# A minibinder against 7-cyano-7-deazaguanine synthase

The target is 7-cyano-7-deazaguanine synthase from Euryarchaeota.

Target sequence: MKAVCLLSGGMDSSTLAYVAKDMGYHIHALHLNYGQRTEKKELQSATAIARSLSAEEFIPLDLGYFKAFGKSSLTDPAIDVDVFDENRPELPNTYVPFRNANLLSIATSFAESRDADAIFIGVQALDYSGYPDCRPAFIQAFQQVMDLGTADGTHIDLLTPFIGLTKTDILRKGLDLGVPYEHTWSCYQNEEKACGVCGSCHFRQKAFAELGLSDPIPYEE

Starting binder sequence: METKRERKRRKHRDILVAFWIDMGDDIKKKPPEQAKEILAQLLEFLKHRLFPDQVETLRKAFARN

Predicted starting complex, target first:
């Protein structure tokens, strides 16, 4: 069985790839650079994870056109990354418009070219997400796009094993599977020491703390 | 009678059913009201992605104590 995994090098995508392998899939990994601030570190992390996973292939692709679109602190250096604030809406300035639709379209083309059986995506929300392209309704609609837009003999399932799970649930599962979290990177802002204050850092640190564990990546003091 | 396409889809989804049964056990470790809500919402999402007999299998597994 073949699966396409979108491997960003972050905590969730790395865990997702290990879950897919544990299910018996041979992993074909895509790393999609979309002009994000941390793209060099993300590539290093994704490369290390693909190697530790023994992925069948690992293909980095450059989607730099997102940077030309603007509207996100992840891709526009003139926009400062929001500090996490639990009293703010869940759509921070790190949202990249329609990102998952673009990533899934590329993953679908790649999956069809490899005769893959599945694409894995690490969405968690069962009702509403701060990111519209992570919501269950979006995922269900995209499965229909894949069913209608691929060749008649093609059969690719869009799989979401983390739906309904928290970061802590995902971390617990990944530790059981032996995910090398020291090789992962979640920070939206920095590449050498994680900032500790962006939304991704907050939820990652919370997950490790809830399990009584130290996060193996370095943080700013 | 299942088509060839449906047999392939069923095979892959049987693997997911086994995974969600295991994750359902982990979800049940949460506070009971929270776990009940998550499992009900998960079934509602999955009823559009699994075959009816697979949905029933999950429903029974999620209902176990």
């Amino acid at each position: 069985m073949k699966a396409v995994c979108l491997l960003s090098g972050g905590m969730d995508s790395s865990t997702l790839a290990y879950v897919a392998k544990d299910m018996g899939y041979h992993i074909h990994a895509l790393h999609l650079n979309y002009g994000q601030r941390t793209e060099k570190k993300e590539l290093q992390s994704a490369t290390a994870i693909a190697r530790s996973l023994s992925a069948e292939e690992f293909i980095p692709l450059d989607l730099g056109y997102f940077k030309a679109f603007g509207k996100s602190s992840l891709t526009d250096p003139a926009i400062d990354v929001d500090v996490f604030d639990e009293n703010r809406p869940e759509l921070p300035n790190t949202y990249v418009p329609f990102r998952n639709a673009n990533l899934l379209s590329i993953a679908t083309s790649f999956a069809e070219s490899r005769d893959a059986d599945a694409i894995f995506i690490g969405v968690q929300a069962l009702d509403y997400s701060g990111y519209p392209d992570c919501r269950p309704a979006f995922i269900q609609a995209f499965q229909q796009v894949m069913d209608l837009g691929t060749a008649d003999g093609t059969h690719i399932d869009l799989l979401t094993p983390f739906i309904g799970l928290t970061k802590t649930d995902i971390l617990r599962k990944g530790l059981d599977l032996g995910v090398p979290y020291e090789h992962t990177w979640s920070c939206y802002q920095n590449e050498e020491k994680a900032c500790g204050v962006c939304g991704s850092c907050h939820f990652r640190q919370k997950a490790f703390a809830e399990l009584g564990l130290s996060d193996p990546i370095p943080y700013e003091e | 009678m299942e088509t060839k396409r449906e047999r392939k889809r069923r095979k892959h989804r049987d693997i997911l059913v086994a995974f969600w049964i295991d994750m359902g056990d982990d979800i049940k470790k949460k506070p009971p009201e929270q776990a009940k809500e998550i499992l009900a919402q998960l079934l509602e999402f999955l009823k559009h992605r699994l075959f009816p007999d697979q949905v029933e299998t999950l429903r029974k597994a999620f209902a176990r104590n």

All structures and binding effects described here are computational predictions, not experimental measurements.

## The middle of the first helix

The first mutant changes the binder's Phe19 to Ala, and its predicted binding is impaired. The phenyl ring lies against Val19, Met23 and Pro161 of the target, whereas alanine reaches only Met23. A methyl group is probably too small to cover this nonpolar patch, and the starting design remains the current lead.

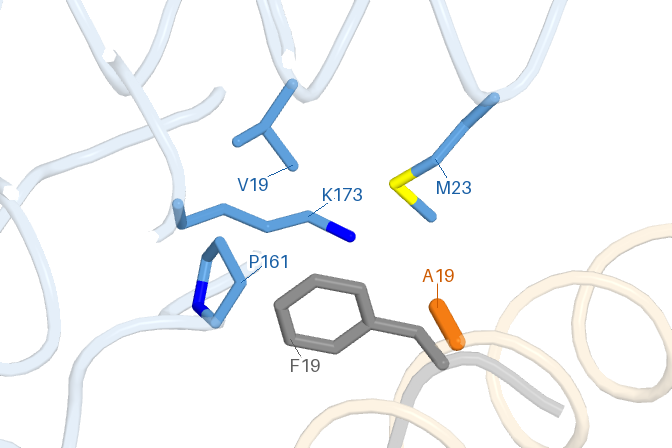
Phe19 to Ala, with the old side chain in gray, the new one in orange, and target residues Val19, Met23, Pro161 and Lys173 in blue. Here and below, any dashes link polar atoms that lie close in one sampled model; the text follows the consensus of the predictions, so the two can differ.

Phe19 to Gly is predicted to be a major setback. With no side chain, the position keeps only a faint contact with the target's Met23. Glycine also tends to destabilize helices, which may explain why it costs more than alanine.

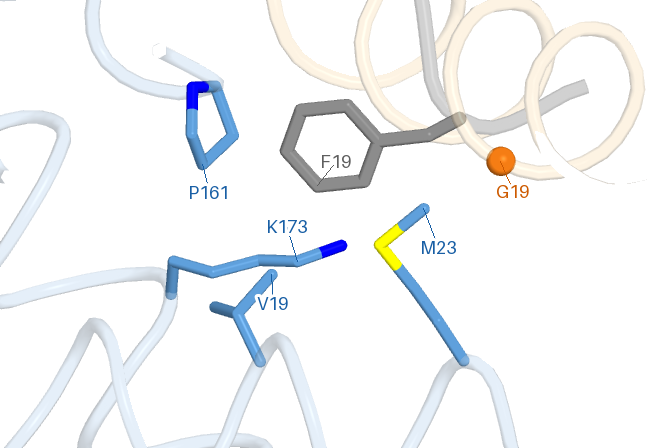
Phe19 to Gly, beside the target's Val19, Met23, Pro161 and Lys173.

For Phe19 to Asp, the computed verdict is a heavy loss. The mutant cannot be placed reliably on the target, so its contacts are unknown. A plausible cause is the cost of stripping water from a carboxylate to set it against a nonpolar surface.

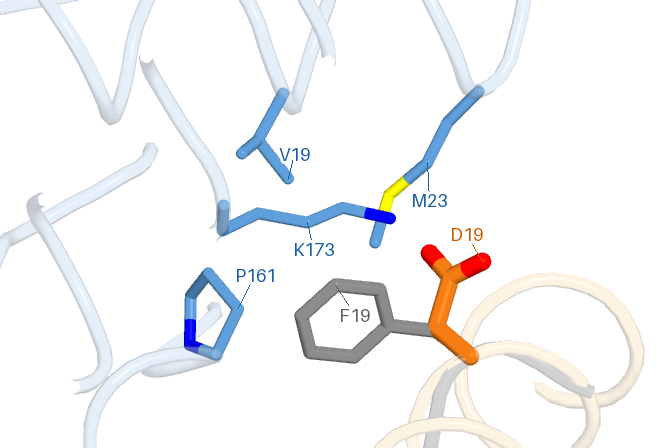
Phe19 to Asp, overlaid on the current lead's pose, with the target's Val19, Met23, Pro161 and Lys173.

## Arginines facing a target strand

The modelled interaction is essentially unaffected by changing the binder's Arg9 to Asn. Arginine forms salt bridges with the target's Asp147 and Asp157, while asparagine only grazes His155. The binder's Arg13 gains a hydrogen bond to that histidine, which may offset the lost bridges. Arg9 is retained.

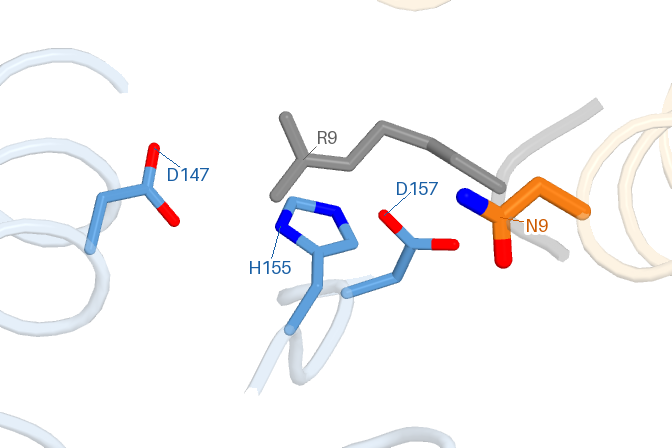
Arg9 to Asn, with the target's Asp147, His155 and Asp157.

According to the structural model, Arg49 to Val, in the binder's second helix, increases binding. Arginine donates a hydrogen bond to the backbone of the target's Leu158; valine gives this up and merely brushes Thr160. Elsewhere, the binder's Phe19 gains packing against the target's Phe162 and Leu165, so removing a long, charged side chain may let the nonpolar surfaces settle together. This mutant becomes the current lead.

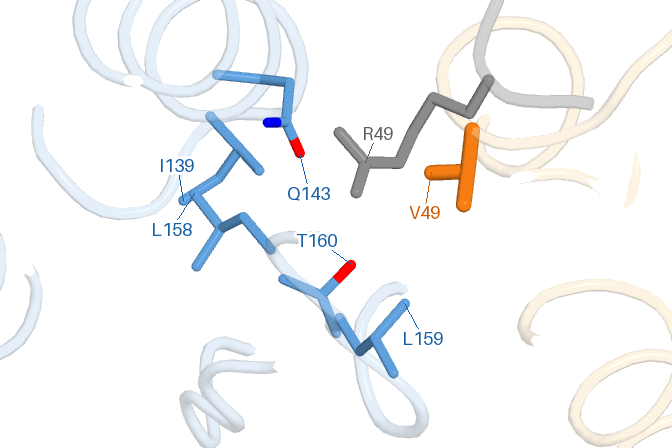
Arg49 to Val, with the target's Ile139, Gln143, Leu158, Leu159 and Thr160.

## Along the first helix and its adjoining loop

With Lys30 to Tyr, in the binder's loop, predicted binding is about unchanged. A salt bridge to the target's Asp169 gives way to hydrogen bonds with Asp169 and Arg172. The two polar arrangements appear to be of similar value, and the lysine stays.

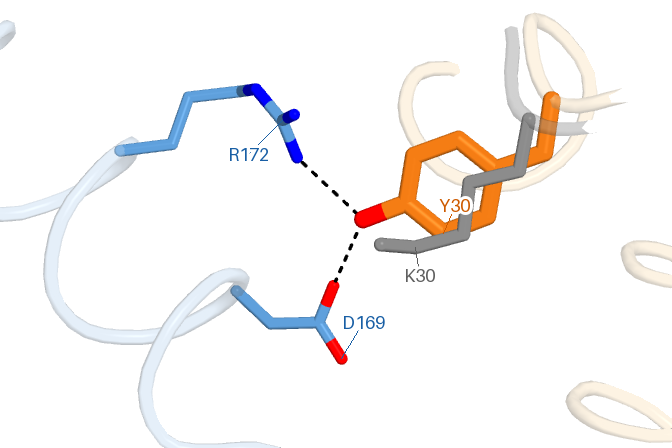
Lys30 to Tyr, beside the target's Asp169 and Arg172.

Asp26 to Trp, in the binder's first helix, is expected to make little difference. The aspartate rests against the target's Arg172, close to the like charge of Asp176, while tryptophan lies against Asp169 and Arg172. Any local benefit may be cancelled farther along the helix, where the binder's His12 loses its hydrogen bond and packing with the target's Tyr25. The substitution is not kept.

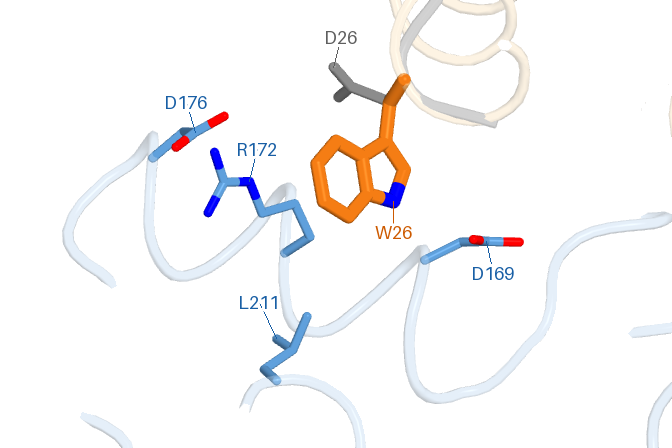
Asp26 to Trp, with the target's Asp169, Arg172, Asp176 and Leu211.

The computed verdict on Arg5 to Lys, near the binder's amino terminus, is neutral. Arginine engages the target's Asp147 through a salt bridge and a backbone hydrogen bond, and also leans on His155. Lysine keeps only the histidine contact. New packing elsewhere, including binder Trp20 against target Ile163, may compensate. Arg5 stays.

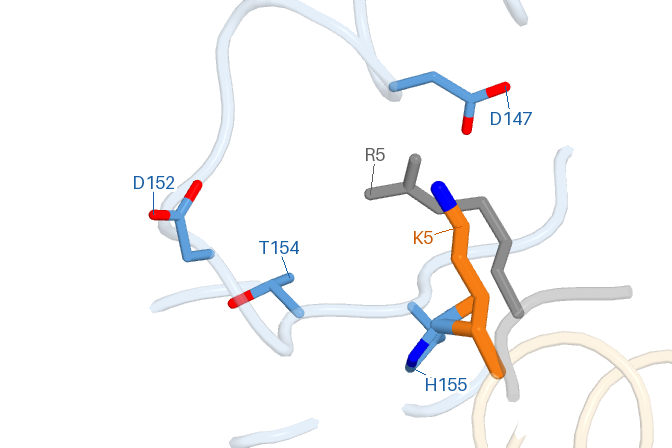
Arg5 to Lys, with the target's Asp147, Asp152, Thr154 and His155.

The predicted interaction suffers on changing the binder's Ile27 to Met. Isoleucine sits against the target's Asp169, whereas methionine only skims Leu165 and Asp169. The binder's nearby Met23 also loses its contact with that aspartate. A compact, branched side chain may support this edge better than a flexible one.

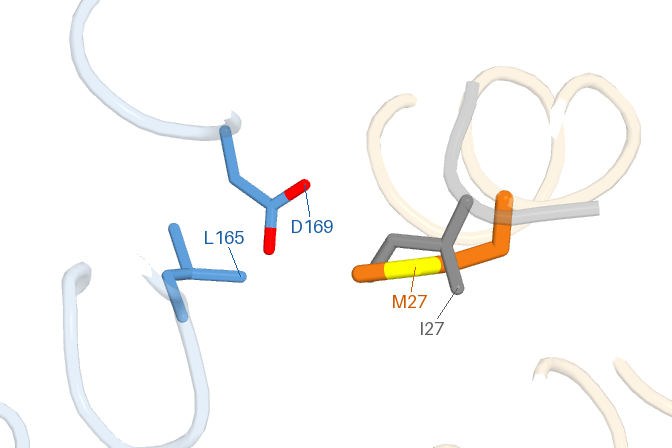
Ile27 to Met, beside the target's Leu165 and Asp169.

In the structural model, changing the binder's Phe19 to Met decreases binding. In the current lead, the ring touches the target's Val19, Met23, Pro161, Phe162, Leu165 and Lys173; methionine retains only Met23 and Pro161. Together with the alanine, glycine and aspartate mutants, this suggests that the site needs the breadth of a ring as well as nonpolar character.

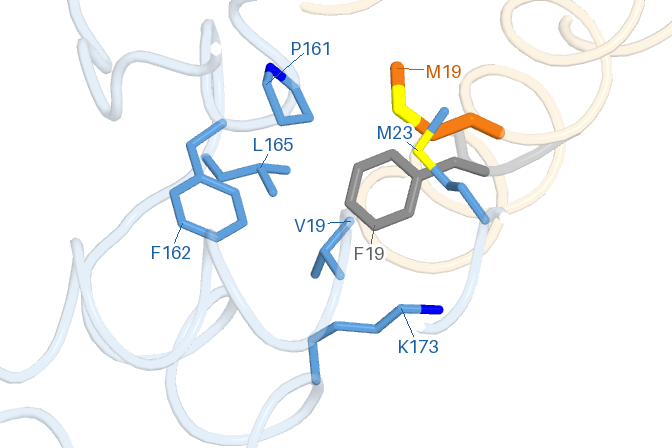
Phe19 to Met, among the target's Val19, Met23, Pro161, Phe162, Leu165 and Lys173.

Relative to the current lead, predicted affinity falls when the binder's Asp26 changes to Asn. The amide removes a negative charge near the target's Asp176, but contact with Arg172 becomes marginal. The binder's Leu42 and Phe45 also lose their packing against the target's Gly164. These losses may outweigh any relief from repulsion.

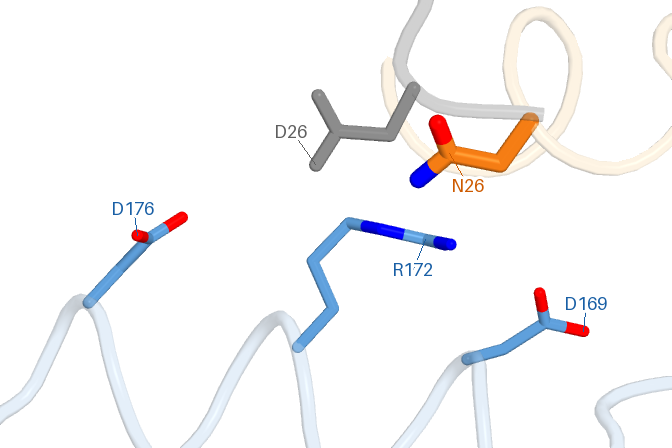
Asp26 to Asn, with the target's Asp169, Arg172 and Asp176.

## The amino-terminal turns

Predicted binding is improved by changing the binder's Lys4 to Glu. Both side chains make only glancing contact with the target's His155, and a salt bridge from binder Lys8 to target Asp117 is lost, so the contacts do not explain the gain. Glutamate may stabilize the start of a helix crowded with positive charges. The mutant, which also carries Val49, becomes the current lead.

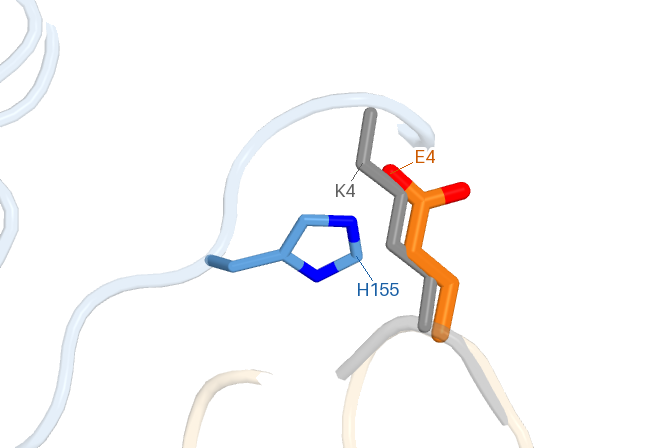
Lys4 to Glu, beside the target's His155.

His12 to Arg in the binder is predicted to be an even trade. Both residues lie against the target's Met1, Tyr25 and Asp117, but arginine replaces a hydrogen bond to Tyr25 with salt bridges to Asp117 and Asp157. The binder shifts, and its Arg5 loses packing and a hydrogen bond with the target's Asp147, perhaps cancelling the benefit. His12 is retained.

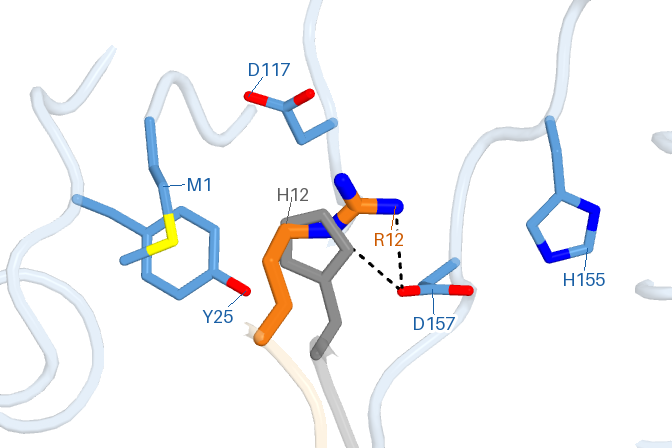
His12 to Arg, with the target's Met1, Tyr25, Asp117, His155 and Asp157.

For His12 to Tyr, the computed verdict is a large loss. Tyrosine keeps contact with the target's Met1 but gives up Tyr25 and Asp117. The binder again shifts, and its Arg5 loses the same contacts. Unlike arginine, tyrosine supplies no salt bridges in return, which may account for the difference.

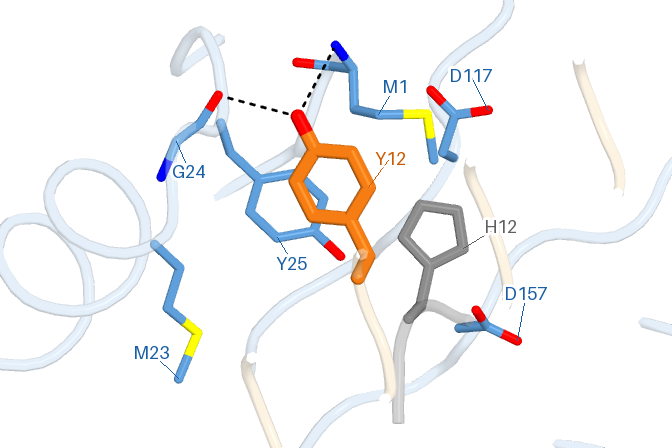
His12 to Tyr, with the target's Met1, Met23, Gly24, Tyr25, Asp117 and Asp157.

## The margins of the interface

The modelled interaction benefits from Leu46 to Ala, in the binder's second helix. Leucine scarcely reaches the target's Ile163, and alanine has no consistent partner on the target. Among other adjustments, the binder's Leu16 moves from the target's Met23 and Leu159 to Pro161. The gain is probably indirect, with the smaller residue letting the helices sit differently. Ala46 joins the current lead.

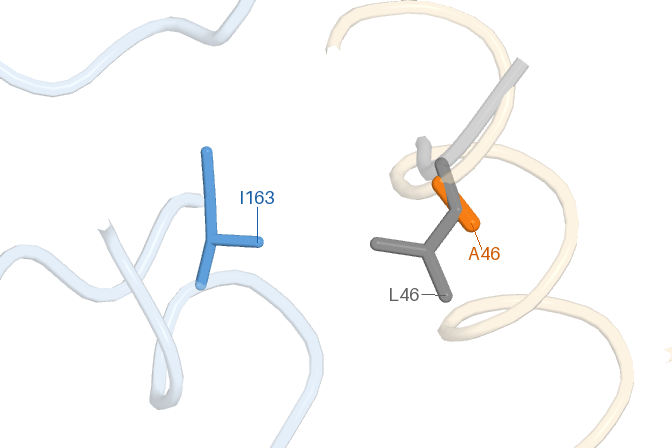
Leu46 to Ala, near the target's Ile163.

According to the structural model, changing the binder's Glu4 to Asp leaves binding much as it is. Glutamate now rests against the target's His155, which the shorter aspartate only brushes. The tolerance of either acid, alongside the earlier gain over lysine, suggests that charge matters more here than reach. Glu4 stays.

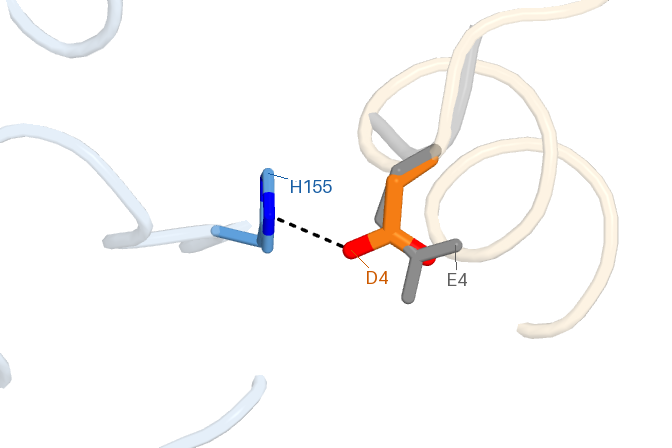
Glu4 to Asp, beside the target's His155.

Compared with the current lead, predicted affinity increases with Ile38 to Glu, in the binder's second helix. Isoleucine has only slight contact with the target's Gly164, Thr166 and Asp169, and glutamate brings a like charge close to Asp169. These local contacts do not account for the result, although binder His12 gains packing against target Leu159 farther away. A polar residue may simply suit this loosely packed position. Glu38 is carried forward.

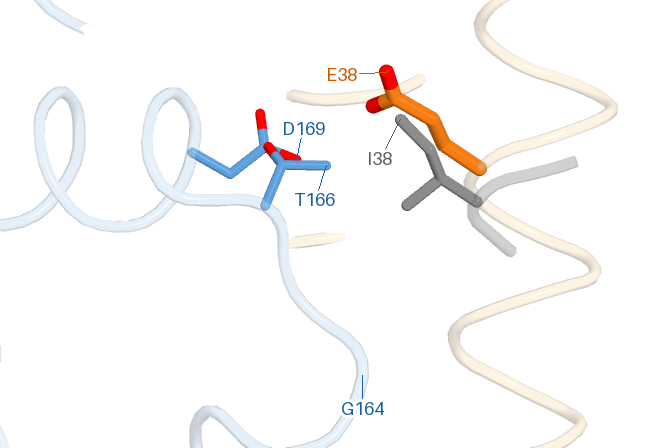
Ile38 to Glu, with the target's Gly164, Thr166 and Asp169.

Predicted binding is essentially unchanged on taking the binder's Asp26 to Ser. Serine removes the negative charge near the target's Asp176 and lightly touches Arg172. Since tryptophan, asparagine and serine all remove that charge without a gain, the repulsion seems to cost little. Asp26 is retained.

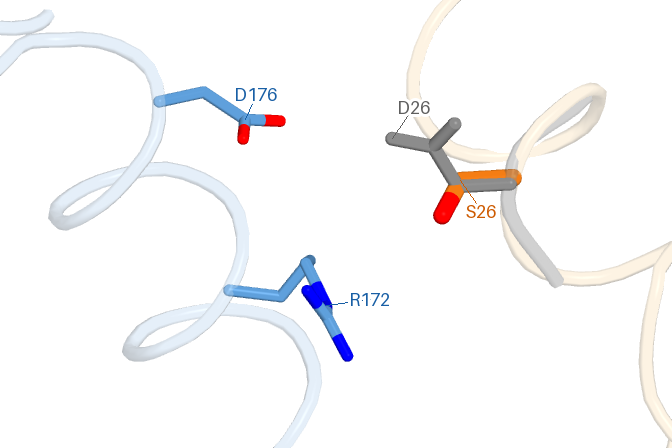
Asp26 to Ser, beside the target's Arg172 and Asp176.

## The interface as a whole

The best design of the series combines Lys4 to Glu, Ile38 to Glu, Leu46 to Ala and Arg49 to Val. Its predicted binding is far better than that of the starting design, and its interface is modelled with confidence.

Final binder sequence: METERERKRRKHRDILVAFWIDMGDDIKKKPPEQAKEELAQLLEFAKHVLFPDQVETLRKAFARN

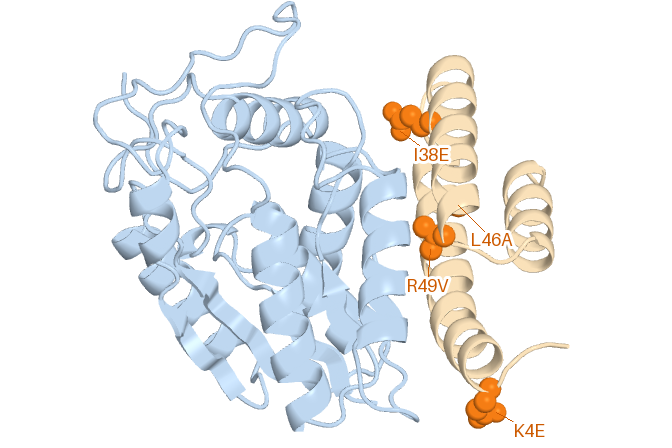
The final complex, with the target in pale blue, the binder in pale orange and the side chains that differ from the start as orange spheres.

The predictions favor a broad aromatic side chain at binder position 19, where phenylalanine covers the target's nonpolar patch around Val19, Met23, Pro161 and Phe162. The binder's Ile15, Leu16, Trp20, Met23, Leu42 and Phe45 extend this packing, although no mutant tests them directly. Alongside, the binder's Arg5, Arg9 and Arg13 meet the target's acidic pair, Asp147 and Asp157, and binder Lys30 pairs with target Asp169. The substitutions at positions 5, 9 and 30 suggest that these salt bridges are individually replaceable. Binder position 12 fares best with histidine or arginine, each of which finds a polar partner.

At the binder's margins, the predictions favor an acid at position 4, glutamate at 38, alanine at 46 and valine at 49, even though these residues make little direct contact. They give no reason to neutralize Asp26, and they argue against asparagine there, methionine at 27, tyrosine at 12, and small, acidic or flexible replacements for Phe19.